Q: How can a binder grip a mostly helical surface where charged side chains, which favor water, lie among nonpolar ones? That is the problem this TetR family transcriptional regulator from Actinomycetes poses for a nanobody.

The target is: MTMAKRDTYTPDSLLAVAVEVFNERGYDGTSMEHLSQAAGISKSSIYHHVRGKEELLERAVGRALEGLFAILDEPGAVRGRAIERLEFVTRRTTQVLMAELPYVTLLLRVRGNTRTERLALARRREFDQRMAGLLTAAVAEGDLRADMDVKLATRLLFGMINSLVEWYRPGAGARADEEVAAAVVRLAFDGLRT

The starting nanobody is: QVQLVETGGGLVQPGGSLRLSCTASGFTLGNHTMNWVRQAPGKGLEWLSGIGGFFGSTYYADSVKGRFTISRDNAKNTLYLQMNSLQPDDTAVYFCAKAPKKSYLFYKSIGAQEYWGQGTQVTVSS

Computed backbone of the complex, before any changes:
Amino acid sequence: MTMAKRDTYTPDSLLAVAVEVFNERGYDGTSMEHLSQAAGISKSSIYHHVRGKEELLERAVGRALEGLFAILDEPGAVRGRAIERLEFVTRRTTQVLMAELPYVTLLLRVRGNTRTERLALARRREFDQRMAGLLTAAVAEGDLRADMDVKLATRLLFGMINSLVEWYRPGAGARADEEVAAAVVRLAFDGLRT
Amino acid sequence: QVQLVETGGGLVQPGGSLRLSCTASGFTLGNHTMNWVRQAPGKGLEWLSGIGGFFGSTYYADSVKGRFTISRDNAKNTLYLQMNSLQPDDTAVYFCAKAPKKSYLFYKSIGAQEYWGQGTQVTVSS
Repeated sequence: MTMAKRDTYTPDSLLAVAVEVFNERGYDGTSMEHLSQAAGISKSSIYHHVRGKEELLERAVGRALEGLFAILDEPGAVRGRAIERLEFVTRRTTQVLMAELPYVTLLLRVRGNTRTERLALARRREFDQRMAGLLTAAVAEGDLRADMDVKLATRLLFGMINSLVEWYRPGAGARADEEVAAAVVRLAFDGLRT
Repeated sequence: QVQLVETGGGLVQPGGSLRLSCTASGFTLGNHTMNWVRQAPGKGLEWLSGIGGFFGSTYYADSVKGRFTISRDNAKNTLYLQMNSLQPDDTAVYFCAKAPKKSYLFYKSIGAQEYWGQGTQVTVSS
């Protein structure tokens, strides 16, 4: 019998429960009563930890954004030829998506109905623009083909990466995750032809 | 090499004001939860205020709410604490701190901070 989590509550465990409920019901369709039921605590207890569901959304998508934007500060993202930095960011983005799947899933589903969601959408666009900048730089350095629209290529690259939210199953192990990340990079930069 | 450097401490009379600065290097300050914490002489650490990464939501301990204001300037990679109506019991070493990558503001564990500055002394006396 495992009883500890029901009797001991932390802000991080409340956040994890909230993310599951938001992904299941949608953010707009989630009430504080839904969160109370899922967490197994009163609404009053939830309000002790947070000001409301928008704060929980802010913290959840903030976690996803923090993971993604941290990549851009890593040595592999700032040093070297643009093509090497682009490959690095592509691999790391895939890895962060797999490692933070519920939170990145929520980030990808925000709708823009609240200030938090509009800010999250703006930061998603900023991340996309940073990737497009790397593609543009790689073309200028001569390492990437120049005959494809950079905006389209960026959309397709993120389409491939983000598709993992539809089929990836956490828990397959670090080796399997590395294989997925490597496959994304190989497909994006080498293609399928022998 | 993450580094946090506090400045702006000093001696001030009761009722006075002081603005602390914390300049960050090695990371983008505006993408992370940042906190101000103080340690009065002979006492433990006290969390004062935090500002969330990306969204800039601000939080305050009851002991400083209404008197202290946290802010940041992302262009300068600098965190601020404006302290008004200072009293002798505000005398302390003031630290800025960076929360861990997966730790968020409403989880106010002082011991969970990833990086700390050296601190700046604030002394409030006649």

A: Ranking variants against the best design so far, the reference, offers clues. All structures and binding effects here are computed estimates, not measurements. Numbering is sequential along each chain, with no antibody scheme.

Q: After p.Tyr104Ala in CDR3, does the nanobody bind more or less avidly?

A: Apparently neither; predicted binding looks unchanged, so the reference stays. Tyrosine lies against target Leu15, Arg59, Gly62 and Arg63, with backbone-mediated hydrogen bonds to both arginines, whereas alanine only grazes Arg59. The contacts don't explain this tolerance.

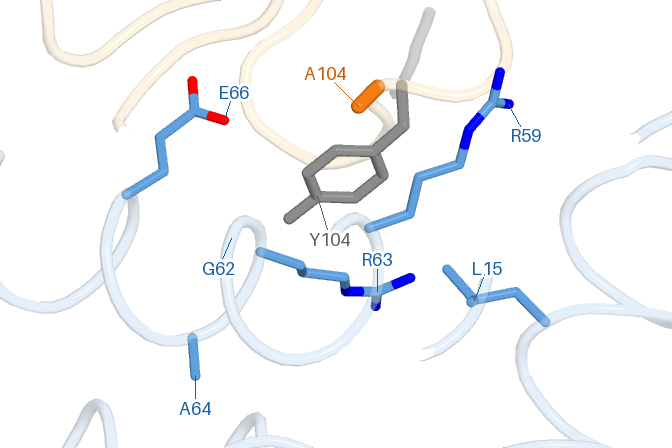
The p.Tyr104Ala site, with the old side chain gray, the new one orange, and target residues including Leu15, Arg59 and Arg63 blue. Here and below, any dashes link polar atoms that lie close in one sampled model; the description keeps to bonds found in a majority of the models.

Q: What's the likely effect of p.Phe54Arg in CDR2?

A: A predicted loss in binding. Phenylalanine nestles against target Leu65, Glu66, Phe69 and Arg123; with arginine, the nanobody cannot be placed reliably. A positive charge probably suits neither the nonpolar neighbors nor Arg123.

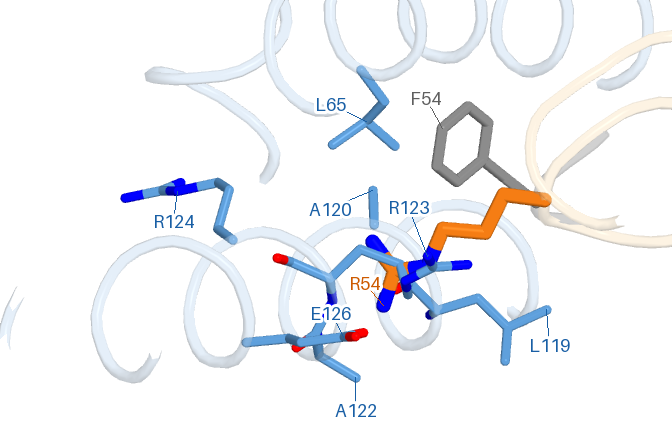
The p.Phe54Arg variant laid onto the reference pose, near target Leu65, Leu119 and Arg123.

Q: Suppose p.Phe54Trp is present. Is this a poorer binder?

A: Yes, a poorer one in the prediction, with no dependable pose. Tryptophan remains aromatic, so the patch around target Leu65 and Phe69 may also select for size and shape.

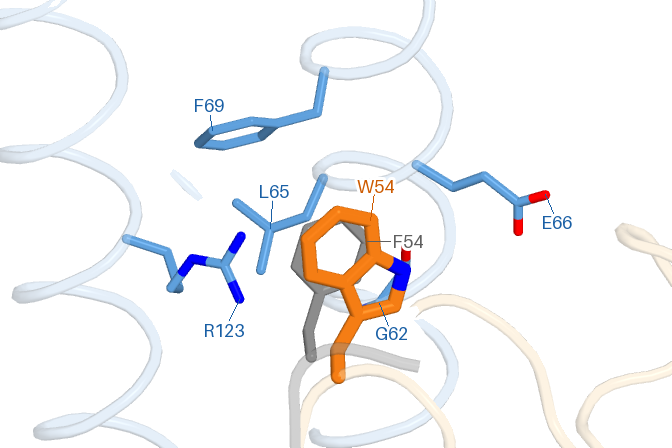
The p.Phe54Trp site with target Leu65, Phe69 and Arg123.

Q: Does p.Phe55Arg, next along CDR2, let the binder engage more strongly?

A: No, less strongly, as modelled. The ring contacts target Glu58, Val61, Leu65, Thr116, Leu119 and Ala120, while arginine leaves the binding mode uncertain. Burying a charge in this largely nonpolar patch is presumably costly.

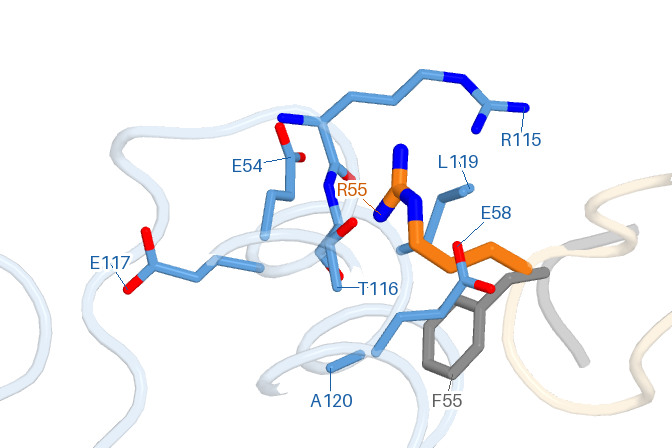
The p.Phe55Arg variant overlaid on the reference pose, near target Glu58, Thr116 and Leu119.

Q: Does binding survive p.Ser57Trp intact?

A: No, it is predicted to weaken. This CDR2 serine hydrogen-bonds to target Glu58. Tryptophan removes the hydroxyl and adds bulk, either of which could explain why no convincing pose emerges.

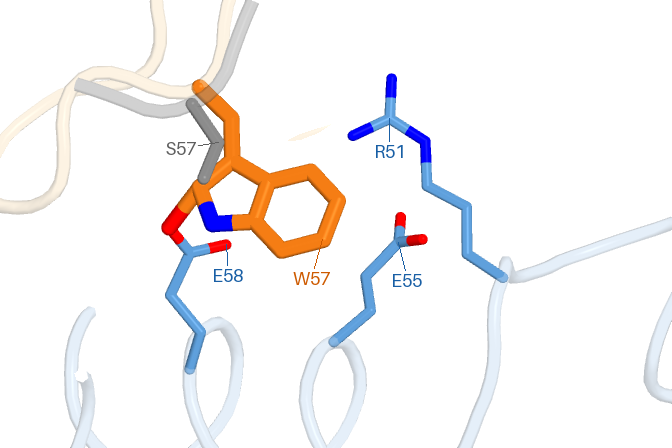
The p.Ser57Trp site with target Arg51, Glu55 and Glu58.

Q: Does p.Gly52Thr retain, exceed or fall short of the reference's binding?

A: It exceeds it by a large predicted margin and becomes the reference. Glycine makes no stable contact from this CDR2 position, while threonine hydrogen-bonds to target Glu58. A hydroxyl suits that carboxylate, and replacing glycine may also steady the loop.

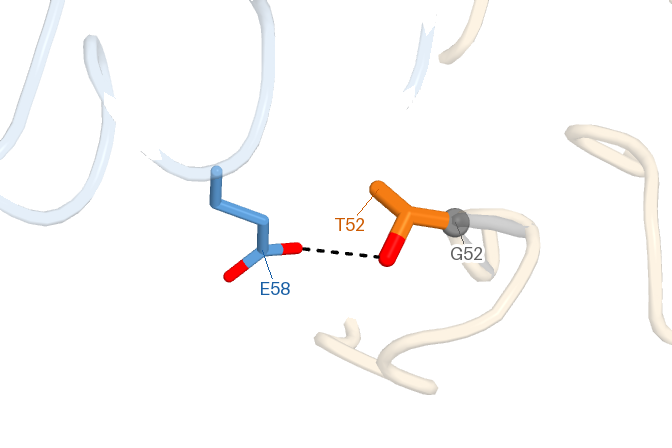
The p.Gly52Thr site with target Glu58.

Q: With binder Thr52 in place, is binding more or less avid after p.Phe54Trp?

A: Far less avid, the prediction suggests. Tryptophan keeps phenylalanine's partners and adds target Gly62, and the backbone of binder Lys102 gains a hydrogen bond to target Glu66. However, binder His32 loses its hydrogen bond and packing with Glu66, and binder Phe55 loses target Leu65. The larger ring seems to displace its neighbors.

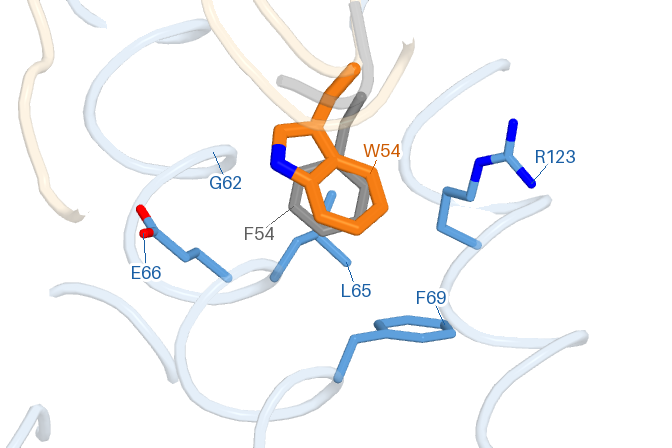
The p.Phe54Trp site with target Gly62, Leu65 and Glu66.

Q: What is p.Phe55Asp likely to do?

A: A large loss in binding is expected, and the pose is unresolved. Aspartate probably cannot replace the ring against target Val61 and Leu119, and target Glu58 may repel it. Neither charge substitutes for phenylalanine here.

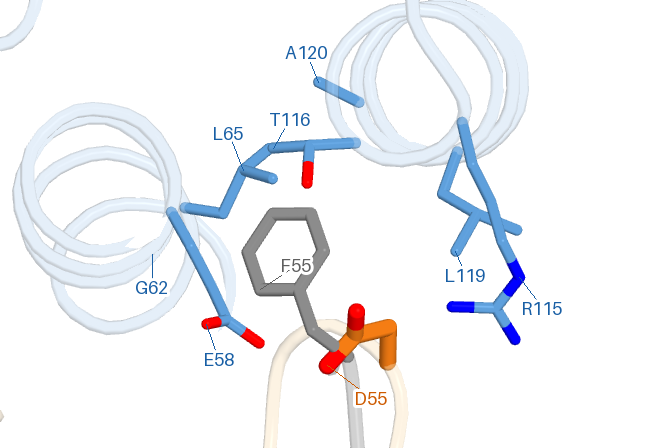
The p.Phe55Asp site with target Glu58, Leu65 and Leu119.

Q: Would p.Phe54Gln make a poorer binder?

A: Yes, a far poorer one by prediction, without a trustworthy placement. Glutamine is neutral, so avoiding charge is apparently insufficient; target Leu65 and Phe69 seem to need a nonpolar face.

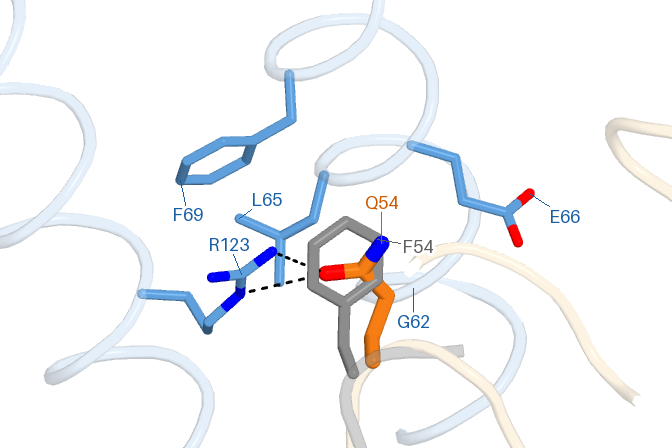
The p.Phe54Gln site with target Leu65, Glu66 and Phe69.

Q: Does p.Phe27Met in CDR1 let the binder engage more strongly?

A: Yes, more strongly, as computed, and it joins the reference. Phenylalanine only brushes target Asp73, and methionine has no lasting target contact. Elsewhere, binder Lys98 gains a salt bridge to target Glu66, so the flexible side chain may help indirectly by letting the loops settle differently.

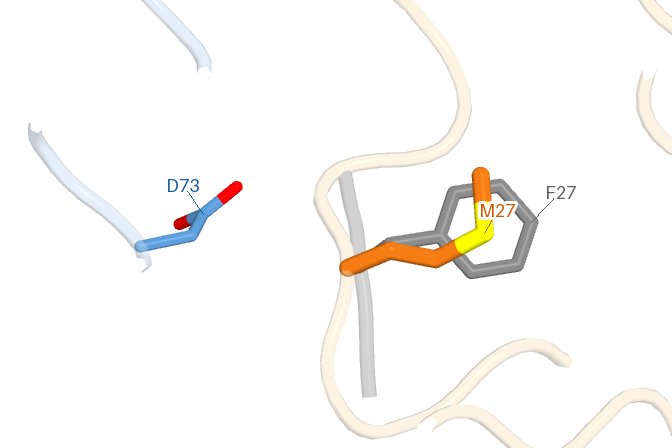
The p.Phe27Met site with target Asp73.

Q: Does binding come through p.Tyr59His intact?

A: No, modelled binding weakens. This CDR2 tyrosine rests against target Glu55 and hydrogen-bonds to it; histidine touches target Arg51 instead. The shorter side chain presumably cannot reach Glu55, and new packing between binder Phe106 and target Arg59 does not compensate.

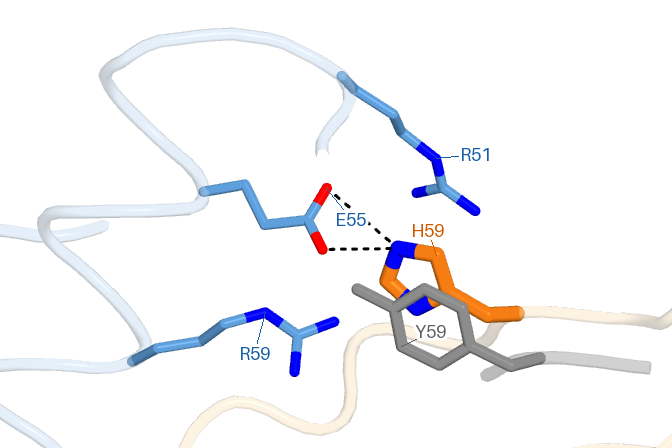
The p.Tyr59His site with target Arg51, Glu55 and Arg59.

Q: Does p.Phe54Asp match, exceed or fall short of the reference?

A: It falls far short in predicted binding, and no clear pose remains. A short, charged side chain is probably a poor replacement for the ring against target Leu65 and Phe69.

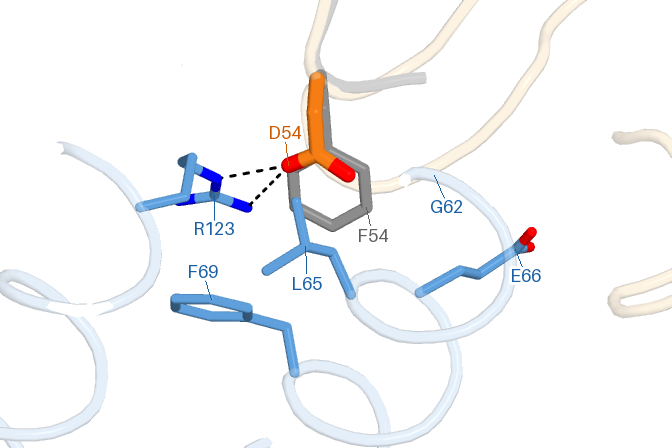
The p.Phe54Asp site with target Leu65, Glu66 and Phe69.

Q: After p.Phe106Asp in CDR3, does the nanobody bind more or less avidly?

A: More avidly, the prediction suggests, and the substitution is carried forward. Phenylalanine hardly reaches target Arg59, whereas aspartate sits against target Pro11. Binder Tyr104 trades packing on target Arg59 for Arg63 and Glu66, hydrogen-bonding to the latter, while binder Lys101 and Lys102 lose packing on Glu66 and Arg63, respectively. Removing an underused ring may let the loop seat better.

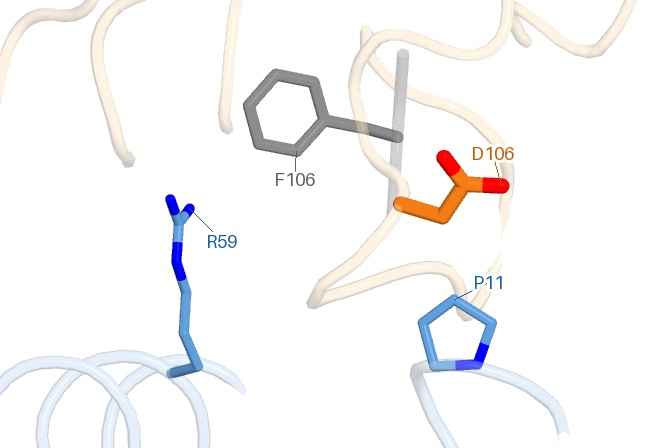
The p.Phe106Asp site with target Pro11 and Arg59.

Q: What's the likely effect of p.Thr28Asn in CDR1?

A: No real change in predicted binding, so threonine stays. Its hydrogen bond to target Asp73 gives way to a glancing contact, suggesting that this bond contributes little.

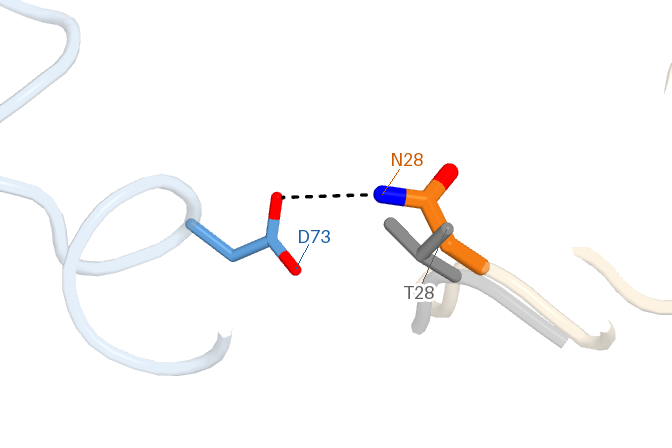
The p.Thr28Asn site with target Asp73.

Q: Suppose CDR3 carries p.Leu105Phe. Is the binder poorer?

A: Yes, this trial predicts a poorer one. Both side chains contact target Pro11, Leu15, Val50, Leu56 and Arg59, but binder residues 104 and 105 lose their backbone hydrogen bonds to target Asp12. Binder Phe55 also loses target Ala120, and binder Lys101 replaces Tyr104 in packing against target Glu66. The bulkier ring may push the backbone out of position.

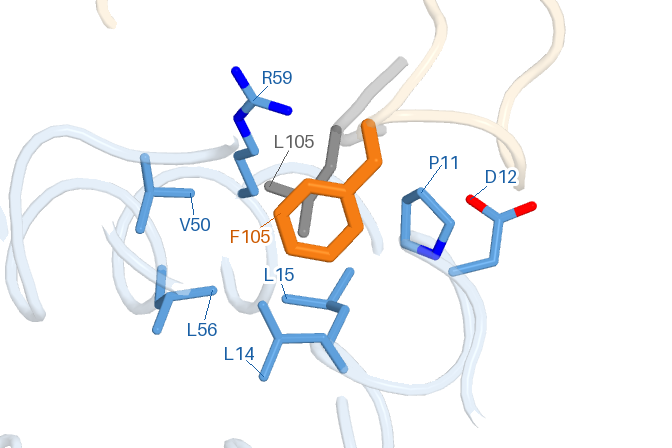
The p.Leu105Phe site with target Pro11, Asp12, Leu15 and Val50.

Q: On the current reference, does p.Tyr104Ala strengthen engagement?

A: Yes, predicted binding is stronger, making this the reference. Alanine gives up tyrosine's contacts with target Glu66, keeps those with Asp12 and Arg63, and adds packing and a backbone hydrogen bond to target Arg59. Among other shifts, binder Thr28 gains a backbone hydrogen bond to target Asp73. A small residue may let CDR3 approach more closely. The same substitution is neutral in the starting design, so its value appears to depend on context.

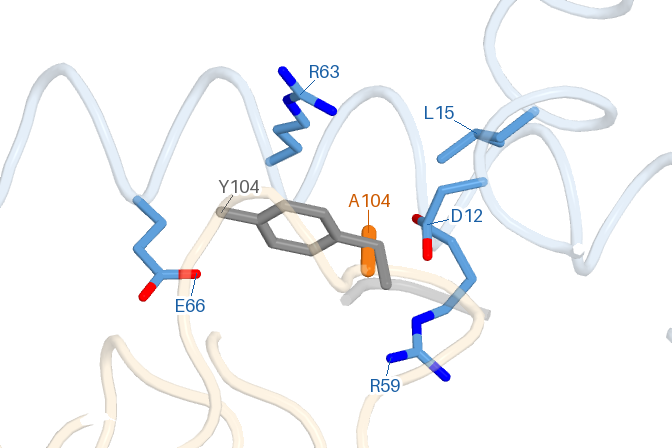
The p.Tyr104Ala site with target Asp12, Arg59, Arg63 and Glu66.

Q: Does the reversion p.Met27Phe retain, exceed or fall short of the reference's binding?

A: It falls short, as modelled, so methionine stays. Both residues merely skim target Asp73, but with phenylalanine, binder Lys98 and Lys101 lose their salt bridges to target Glu66 and Glu100, respectively. This again suggests an indirect effect.

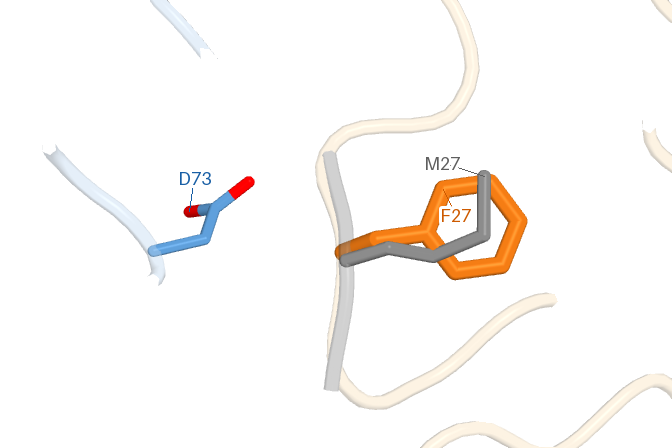
The p.Met27Phe site with target Asp73.

Q: Which design ranks best overall?

A: The one carrying p.Phe27Met+p.Gly52Thr+p.Tyr104Ala+p.Phe106Asp, which has a confidently modelled interface and far better predicted binding than the start.

Its sequence is: QVQLVETGGGLVQPGGSLRLSCTASGMTLGNHTMNWVRQAPGKGLEWLSGITGFFGSTYYADSVKGRFTISRDNAKNTLYLQMNSLQPDDTAVYFCAKAPKKSALDYKSIGAQEYWGQGTQVTVSS

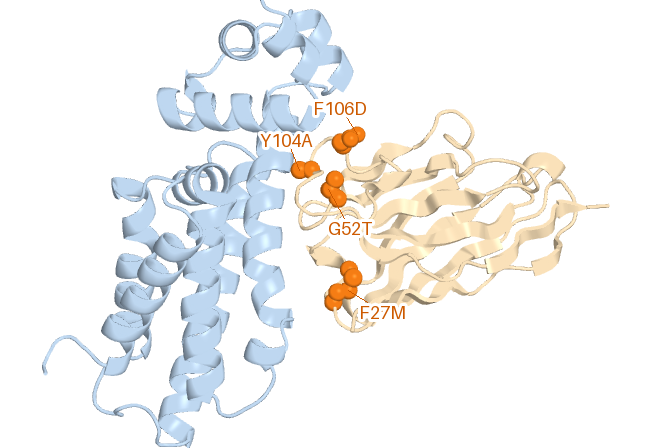
The whole final complex, with the target pale blue, the binder pale orange, and side chains that differ from the start as orange spheres.

Q: What does this target want from a binder?

A: The predictions favor phenylalanines at binder positions 54 and 55, covering the nonpolar patch around target Leu65. Beside them, they favor hydroxyls facing carboxylates: binder Thr52 and Ser57 at target Glu58, and binder Tyr59 at target Glu55. Binder His32 and Lys98 engage target Glu66, and binder Lys101 pairs with target Glu100, with binder Met27 perhaps supporting the salt bridges indirectly.

In CDR3, they favor a small Ala104, an aliphatic Leu105 and a polar Asp106, whose backbones all hydrogen-bond to target Asp12, despite the like charges of the aspartates. They disfavor charge at binder positions 54 and 55, glutamine at 54, extra bulk at 54, 57 or 105, histidine at 59, and phenylalanine at 27 or 106.